Side-chain edits to a nanobody directed at nucleoid-associated protein IAA97_09590

The target was the nucleoid-associated protein IAA97_09590 from Candidatus Ornithospirochaeta.

Target sequence: MFPNMNPFELMKTMGSIQSQMKTIKEELSKITATGSAGAGLVEATVNGEFMVQKITISDSAMAMNDKGAIEVLTASAINDAINKVKEKTEERSRELLQEIQRKN

Starting nanobody, numbered sequentially along the chain: QVQLVETGGGLVQPGGSLRLSCAASGFTFSDNSLGWARQVPGKGLEWVSYISKKENTVYQDSVKGRFTISRDNAKSTVYLQMNSLKPEDTAVYYCATLGYYYSGNNPGISWGQGTQVTVSS

This is the structural model for those sequences.
Amino acid sequence: MFPNMNPFELMKTMGSIQSQMKTIKEELSKITATGSAGAGLVEATVNGEFMVQKITISDSAMAMNDKGAIEVLTASAINDAINKVKEKTEERSRELLQEIQRKN
Amino acid sequence: QVQLVETGGGLVQPGGSLRLSCAASGFTFSDNSLGWARQVPGKGLEWVSYISKKENTVYQDSVKGRFTISRDNAKSTVYLQMNSLKPEDTAVYYCATLGYYYSGNNPGISWGQGTQVTVSS
Repeated sequence: MFPNMNPFELMKTMGSIQSQMKTIKEELSKITATGSAGAGLVEATVNGEFMVQKITISDSAMAMNDKGAIEVLTASAINDAINKVKEKTEERSRELLQEIQRKN
Repeated sequence: QVQLVETGGGLVQPGGSLRLSCAASGFTFSDNSLGWARQVPGKGLEWVSYISKKENTVYQDSVKGRFTISRDNAKSTVYLQMNSLKPEDTAVYYCATLGYYYSGNNPGISWGQGTQVTVSS
């Protein structure tokens, strides 16, 4: 919290924080990672806000004709992508916070 | 606890044969798809063959006609018969289960520790 601020200074600080949060979210949404399951049978791409961008199910995975295997492969590929994008976003978030702190 | 133990790897000359076995435990074997992937030096992990619980099989193009996957549900074992082996088949071969669920609903793929196959003159 920001003790000893008058109302005008608090309003400016909240506006700056909101703008910085928007900048961070925009940068993170541009980061993507691709996860894989079954050594390439299914792939998934997820962005830094954890939105699934694409799922690719191979013709070979479909040829297994096993709905349960497809479901687990897909979930596993998405989870792998999420873990990879977490690593990328943690590094980028740290960099962005340092840039913001350096400007302020 | 899911366990997959691969055996049958070794050194073989080009054109030779090997049979890999993977003994499985800790899950209902007959309800799961299983398969093989390999770690080729310098190329990363690639799938080789999978067999569904209904025994539908799929093969990577590079092994079709040379490799045969099979399963024995009574022994909880999946096999990979590898014929007409080539130097490019040299890899660590891993057994995997597909579609397995742990207690607690976290879907995943379990891997064995691998067995080395070396094809060399």

The structures and binding effects described here, however plausible, were computed and not measured.

(1) The first variant put proline in place of Ser33, tryptophan in place of Val58, isoleucine in place of Leu98 and phenylalanine in place of Tyr101. On the target, the old residues had respectively hydrogen-bonded to Asp66, covered Ala63 and Met64, touched Met64 and Leu73, and met Val72. Against the starting design, these edits were predicted to leave a better binder, which became the running best. The pose shifted: binder Trp58 lay on target Ala63 and Met64, binder Ile98 met target Ala69, Val72 and Leu73, and the other edited positions largely lost contact. Binder Trp47 moved its hydrogen bond from target Ala39 to the Gly38 backbone and reached Met64. Fuller hydrophobic packing may have helped, but no single edit could be credited.

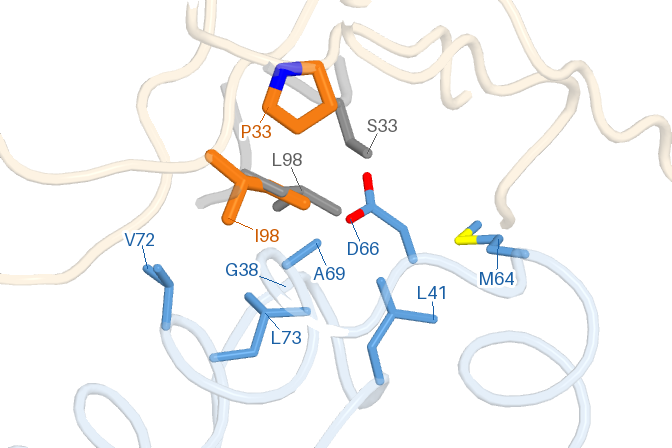
Isoleucine in place of Leu98 and proline in place of Ser33 (old side chains gray, new orange), with target Asp66, Ala69, Val72 and Leu73 (blue). Only one of the repeated predictions is pictured each time, with dashes for its possible hydrogen bonds; the text counts only contacts that most of the models share.

(2) This variant put glutamine in place of both Gly108, which grazed target Val72 and Ser76, and Ile109, which rested on target Gly38. In terms of predicted binding, the edits made the binder far inferior to the running best. Binder Gln109 reached target Ala37, but binder Ile98 and Pro107 lost target Val72, and binder Leu45 lost target Ala39. The long polar side chains probably disturbed the surrounding nonpolar packing.

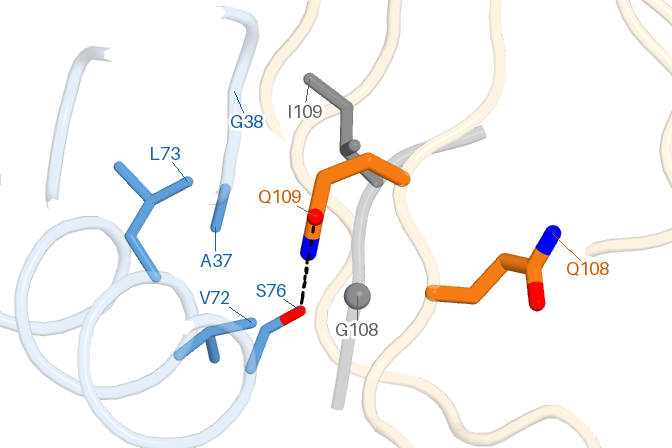
Glutamine in place of Gly108 and Ile109, near target Ala37, Gly38, Val72 and Ser76.

(3) Arginine was tried in place of Ser52, which brushed target Asp66, with asparagine in place of Trp58, which covered target Ala63 and Met64. Were the binder to take on these edits, the expected result would be a large loss of binding. No reliable pose emerged, so the loss of the broad indole surface was only a possible explanation.

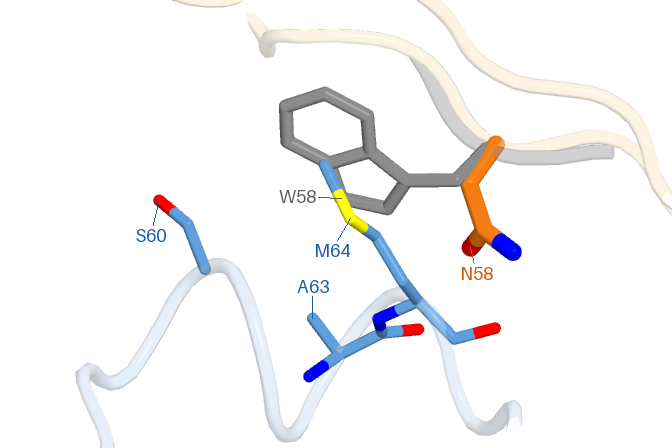
Asparagine in place of Trp58, overlaid on the earlier pose beside target Ser60, Ala63 and Met64.

(4) Serine returned in place of Pro33, which lightly touched target Asp66 and Ala69, and valine in place of Trp58, over target Ala63 and Met64. Against the running best, the pair was predicted to leave a poorer binder. Binder Ser33 regained its hydrogen bond to target Asp66, while binder Trp47 went back to target Ala39 and Ser60, leaving Gly38 and Met64. The recovered bond apparently did not make up for the reduced aromatic packing.

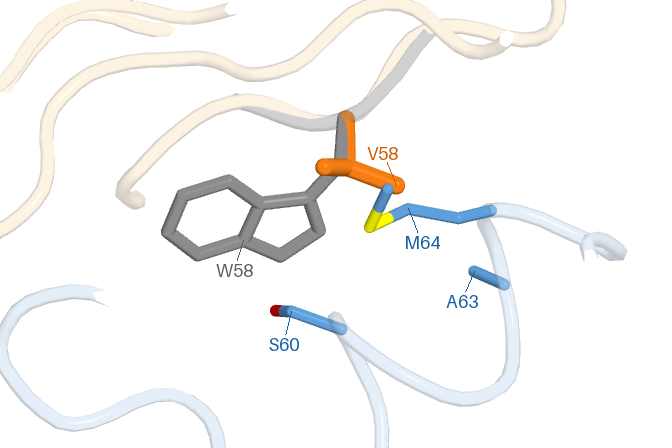
Valine in place of Trp58 beside target Ser60, Ala63 and Met64, with the old binder overlaid on the new pose.

(5) This variant carried tyrosine in place of Asn32, arginine in place of Tyr100, and glycine in place of both Glu55 and Tyr102. Only Tyr100 had made steady contact, with target Val72. In terms of modelled binding, the edits left the binder on par with the running best, and they were not kept. Binder Arg100 only skimmed target Val72 and the others made no lasting contact, suggesting that these positions contributed little.

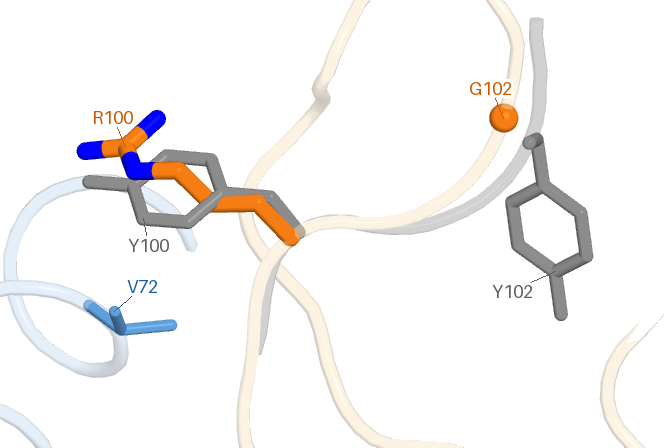
Arginine in place of Tyr100 and glycine in place of Tyr102, with target Val72.

(6) Lysine went in place of Pro33, at the edge of target Asp66 and Ala69, and leucine in place of Ile98, which contacted target Ala69, Val72 and Leu73. Were the binder to adopt both, the predicted result would be much weaker binding. Binder Lys33 lay along target Asp66, Gly68 and Ala69, but no salt bridge appeared. Binder Leu98 missed target Val72, and binder Ile109 left target Gly38. Either the bulk of lysine or the different branching of leucine could have spoiled the fit.

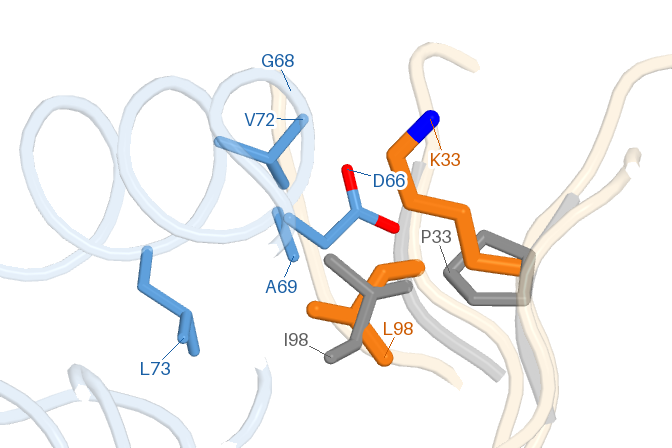
Leucine in place of Ile98 and lysine in place of Pro33, near target Asp66, Ala69, Val72 and Leu73.

(7) The edits were phenylalanine in place of Leu34, valine in place of Trp58, and glycine in place of both Tyr100 and Ser103. Of these, only Trp58 (on target Ala63 and Met64) and Tyr100 (on target Val72) had made steady contact. Against the running best, the set was predicted to leave a poorer binder. Binder Gly100 lost contact, and binder Trp47 again left target Gly38 and Met64, although binder Tyr50 now hydrogen-bonded to that glycine's backbone. The resemblance to variant 4 pointed tentatively to the valine.

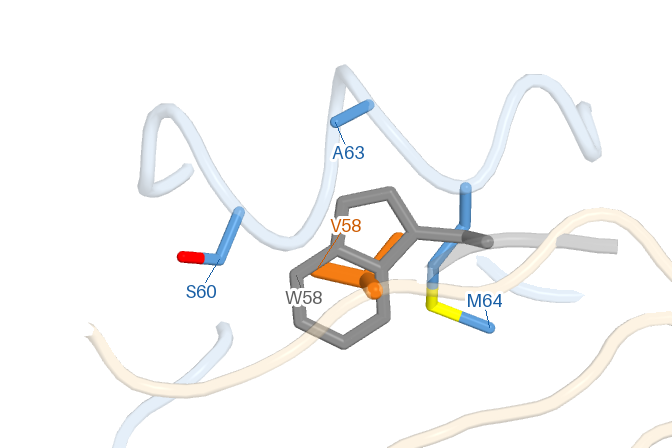
Valine in place of Trp58, facing target Ser60, Ala63 and Met64.

(8) Asparagine was put in place of both Pro33 and Tyr50, phenylalanine in place of Trp58, and methionine in place of Ile98. Tyr50 had touched target Met64 and hydrogen-bonded to Asp66, while the others lay along the target from Ala63 to Leu73. In terms of computed binding, the variant was far inferior to the running best. It could not be placed with confidence, so contacts offered no explanation.

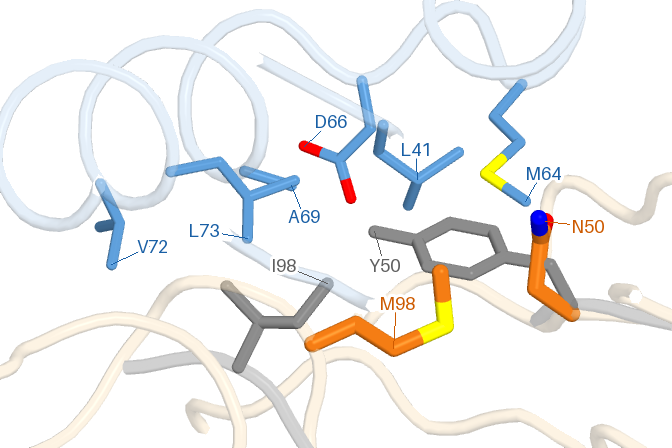
Methionine in place of Ile98 and asparagine in place of Tyr50, overlaid on the earlier pose near target Met64, Asp66 and Leu73.

(9) Methionine was tried in place of Trp58, over target Ala63 and Met64, with valine in place of Gly108, close to target Val72 and Ser76. Were the binder to take these on, a large loss of binding would be expected. Binder Met58 kept both partners, yet binder Trp47 lost target Gly38 and Met64, and binder Val108 made no steady contact. Hydrophobicity alone seemed insufficient at position 58, and valine may also have restricted a backbone shape that glycine allowed.

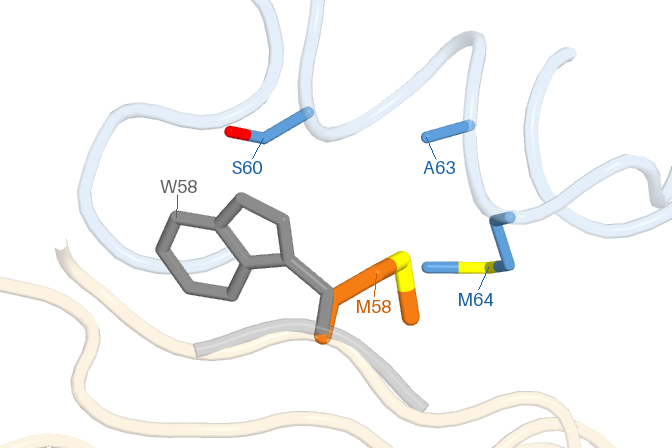
Methionine in place of Trp58 beside target Ser60, Ala63 and Met64, with the old binder overlaid on the new pose.

(10) This variant had arginine in place of Tyr50, phenylalanine in place of Ile98, tyrosine in place of Gly99 and methionine in place of Gly108. Tyr50 had engaged target Met64 and Asp66, and the other three had met or grazed target Val72. Against the running best, the edits were predicted to leave a much poorer binder. The pose was uncertain, although crowding by three enlarged CDR3 residues was plausible.

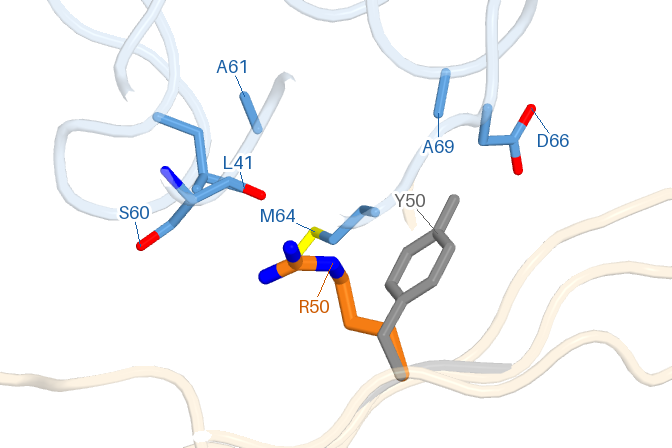
Arginine in place of Tyr50, overlaid on the earlier pose near target Leu41, Met64 and Asp66.

(11) Phenylalanine went in place of Ile98, which sat on target Ala69, Val72 and Leu73, and serine in place of Gly99, which brushed target Val72. In terms of predicted binding, the pair made the binder far inferior to the running best. Binder Phe98 retained target Ala69 and Leu73, but neither new residue held Val72. A flat ring may have fitted this helical surface less well than a compact, branched side chain, though serine could also have altered the loop.

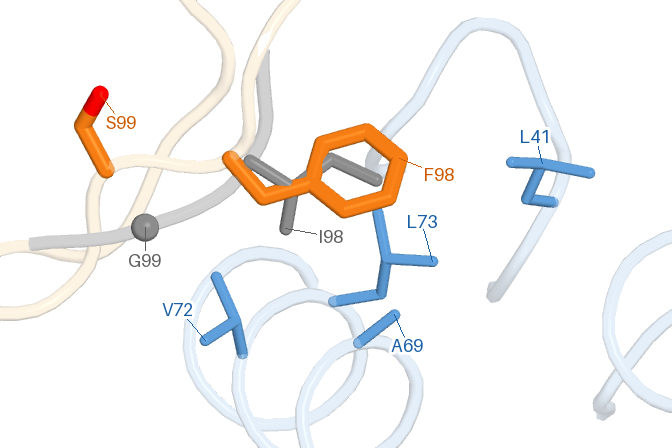
Phenylalanine in place of Ile98 and serine in place of Gly99, near target Ala69, Val72 and Leu73.

(12) The edits were histidine in place of Tyr50, methionine in place of Ser52, tyrosine in place of Pro107 and alanine in place of Ile109. The first two positions had adjoined target Asp66, Pro107 had covered target Val72, Ala75 and Ser76, and Ile109 had met target Gly38. Were the binder to accept all four, the modelled result would be a severe loss of binding. Without a dependable pose, the cause remained unresolved.

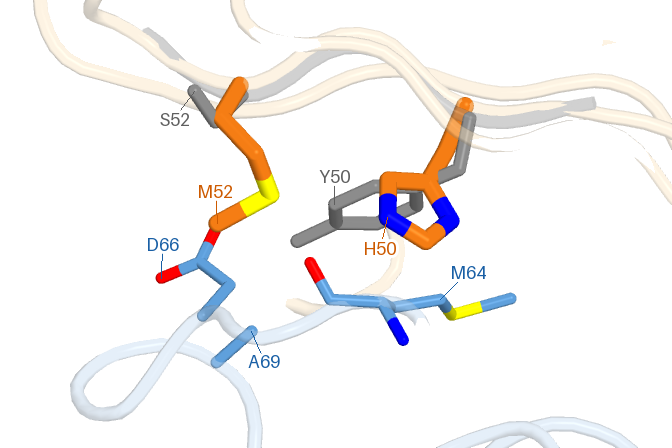
Histidine in place of Tyr50 and methionine in place of Ser52, overlaid on the earlier pose near target Met64, Asp66 and Ala69.

(13) Alanine was put in place of Pro33, aspartate in place of Ser52, proline in place of Ile98 and leucine in place of Gly99. The first two had grazed target Asp66, and the last two had adjoined target Val72. Against the running best, this was predicted to leave a far poorer binder. No trustworthy pose was found. Repulsion from target Asp66 and distortion of CDR3 by proline were both conceivable.

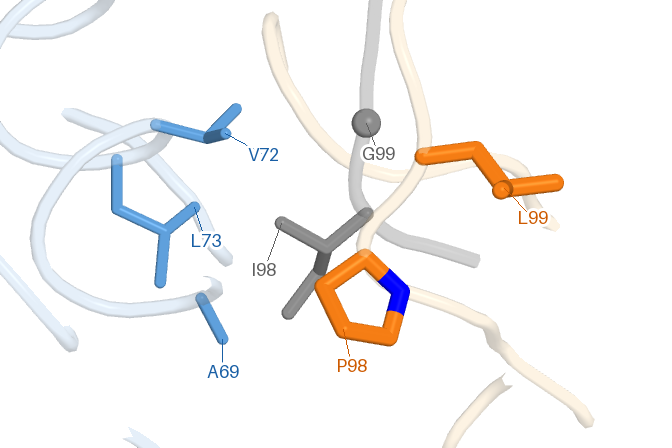
Proline in place of Ile98 and leucine in place of Gly99, with target Ala69, Val72 and Leu73.

(14) This variant had glycine in place of Tyr50 and proline in place of Ser52, both beside target Asp66, with leucine in place of Ile98 and alanine in place of Pro107, both on target Val72. In terms of expected binding, it was greatly inferior to the running best. Its placement was unresolved, but removing the tyrosine ring and hydroxyl plausibly cost both packing and a hydrogen bond.

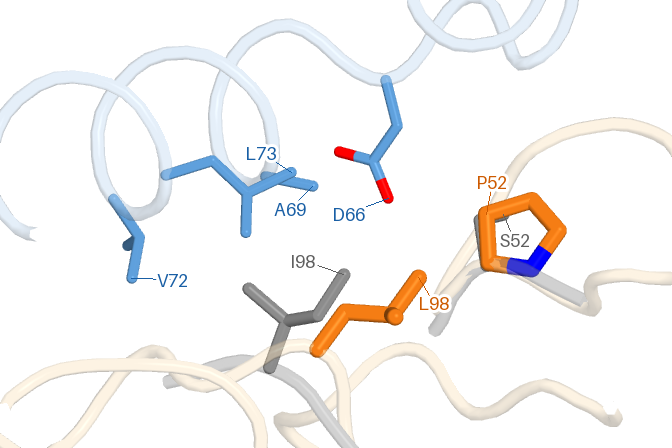
Leucine in place of Ile98 and proline in place of Ser52, overlaid on the earlier pose near target Asp66, Ala69 and Val72.

(15) Serine went in place of Pro33, near target Asp66 and Ala69, and glycine in place of Pro107, which lay against target Val72, Ala75 and Ser76. Were the binder to carry both, the predicted result would be a large loss of binding. Binder Ser33 hydrogen-bonded to target Asp66, but binder Gly107 hardly reached the helix and binder Ile98 lost target Val72. The proline ring at 107 probably supplied both nonpolar surface and loop rigidity.

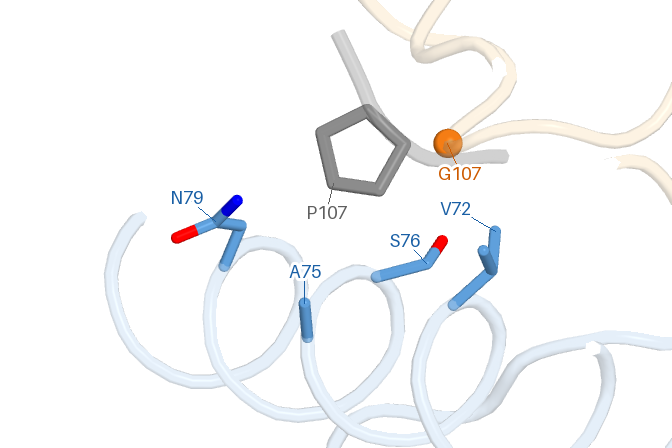
Glycine in place of Pro107, near target Val72, Ala75, Ser76 and Asn79.

(16) Serine was tried in place of Asn56, which had no lasting contact, with valine in place of Trp58, over target Ala63 and Met64. Against the running best, these edits were predicted to leave a poorer binder. Valine kept both partners, but binder Trp47 once more lost target Gly38 and Met64. This recurrence suggested that the large ring at position 58 helped set how the other tryptophan met the target.

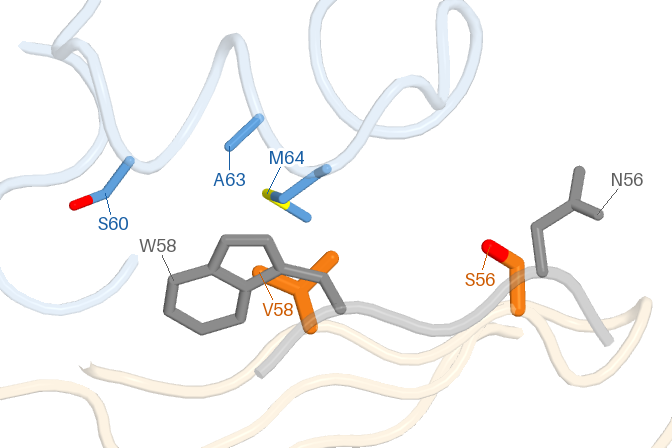
Valine in place of Trp58 and serine in place of Asn56, with target Ser60, Ala63 and Met64.

(17) Tyrosine was put in place of Ser52, which skimmed target Asp66, and phenylalanine in place of Ile98, on target Ala69, Val72 and Leu73. In terms of computed binding, the pair made the binder far inferior to the running best. The pose was too uncertain to interpret, though the outcome matched the other variants with phenylalanine at 98.

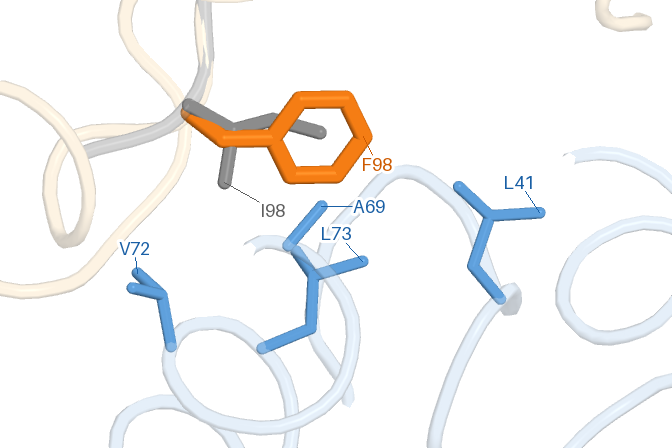
Phenylalanine in place of Ile98, overlaid on the earlier pose near target Ala69, Val72 and Leu73.

(18) Tryptophan went in place of Tyr50, the partner of target Met64 and Asp66, and tyrosine in place of Ile98, the partner of target Ala69, Val72 and Leu73. Were the binder to take on both, much weaker binding would be expected. Binder Trp50 touched target Met64 and Ala69 without the hydrogen bond to Asp66. Binder Tyr98 lost target Ala69, and binder Ile109 slid from target Gly38 to Ala37. The missing bond and the added bulk may both have mattered.

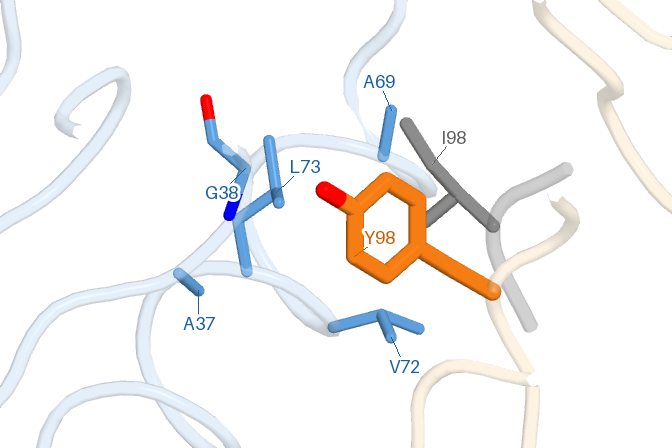
Tyrosine in place of Ile98, with target Ala37, Gly38, Ala69, Val72 and Leu73.

(19) Glycine was put in place of Glu55, which had no steady contact, and valine in place of Ile109, which rested on target Gly38. Against the running best, the edits were predicted to leave a better binder, and both were kept. Binder Val109 still met target Gly38, which binder Trp111 now also reached. The shorter side chain may have let this target loop settle closer. The edit at 55 had appeared in the neutral variant 5, hinting that valine mattered more, but neither was tested alone.

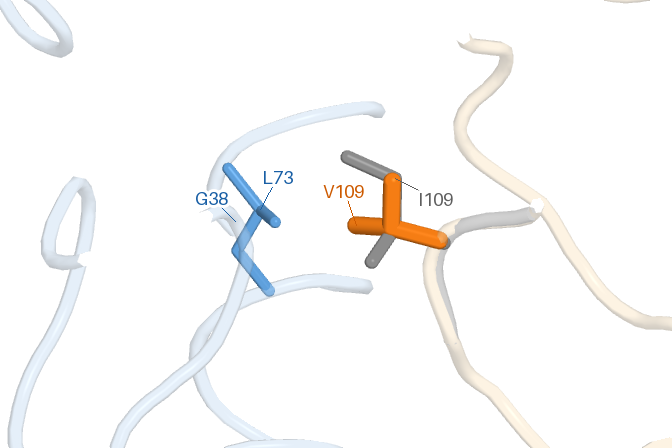
Valine in place of Ile109, near target Gly38 and Leu73.

Variant 19 was the overall best, combining its two edits with the four from variant 1. It was predicted to bind far better than the starting design, and its interface was modelled with moderate confidence.

Final sequence: QVQLVETGGGLVQPGGSLRLSCAASGFTFSDNPLGWARQVPGKGLEWVSYISKKGNTWYQDSVKGRFTISRDNAKSTVYLQMNSLKPEDTAVYYCATIGYFYSGNNPGVSWGQGTQVTVSS

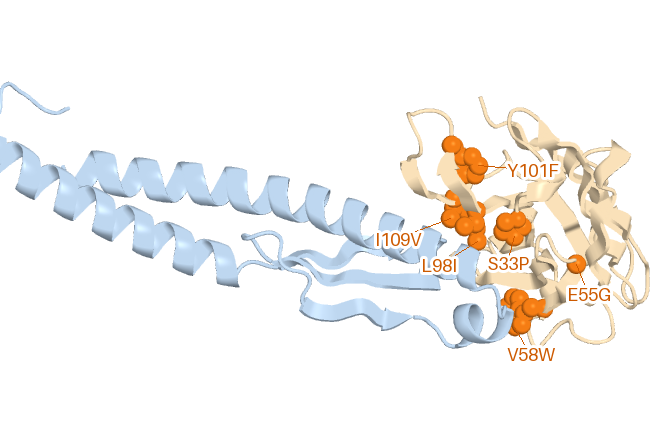
The final complex, with the target pale blue, the binder pale orange and side chains that differ from the start as orange spheres.

The predictions favored a mostly nonpolar interface in three parts. Around target Ala63 and Met64, they favored the binder's broad Trp58, together with its Tyr50, which also hydrogen-bonded to target Asp66. On the target helix from Ala69 to Ser76, they favored the binder's compact, branched Ile98 and rigid Pro107. At the target's Gly38 and Ala39 loop, they favored a small branched residue, binder Val109, alongside framework Leu45, Trp111 and Trp47, the last hydrogen-bonding to the target backbone.

Predicted binding fell in variants that shrank binder Trp58, replaced Tyr50, Ser52 or Pro107, put an aromatic ring at 98, or added side chains at Gly99 or Gly108. Restoring a hydrogen bond from binder position 33 did not rescue lost packing, whereas positions 32, 55, 100 and 102 appeared tolerant. Because the edits always came in groups, each of these single-position preferences remained an inference.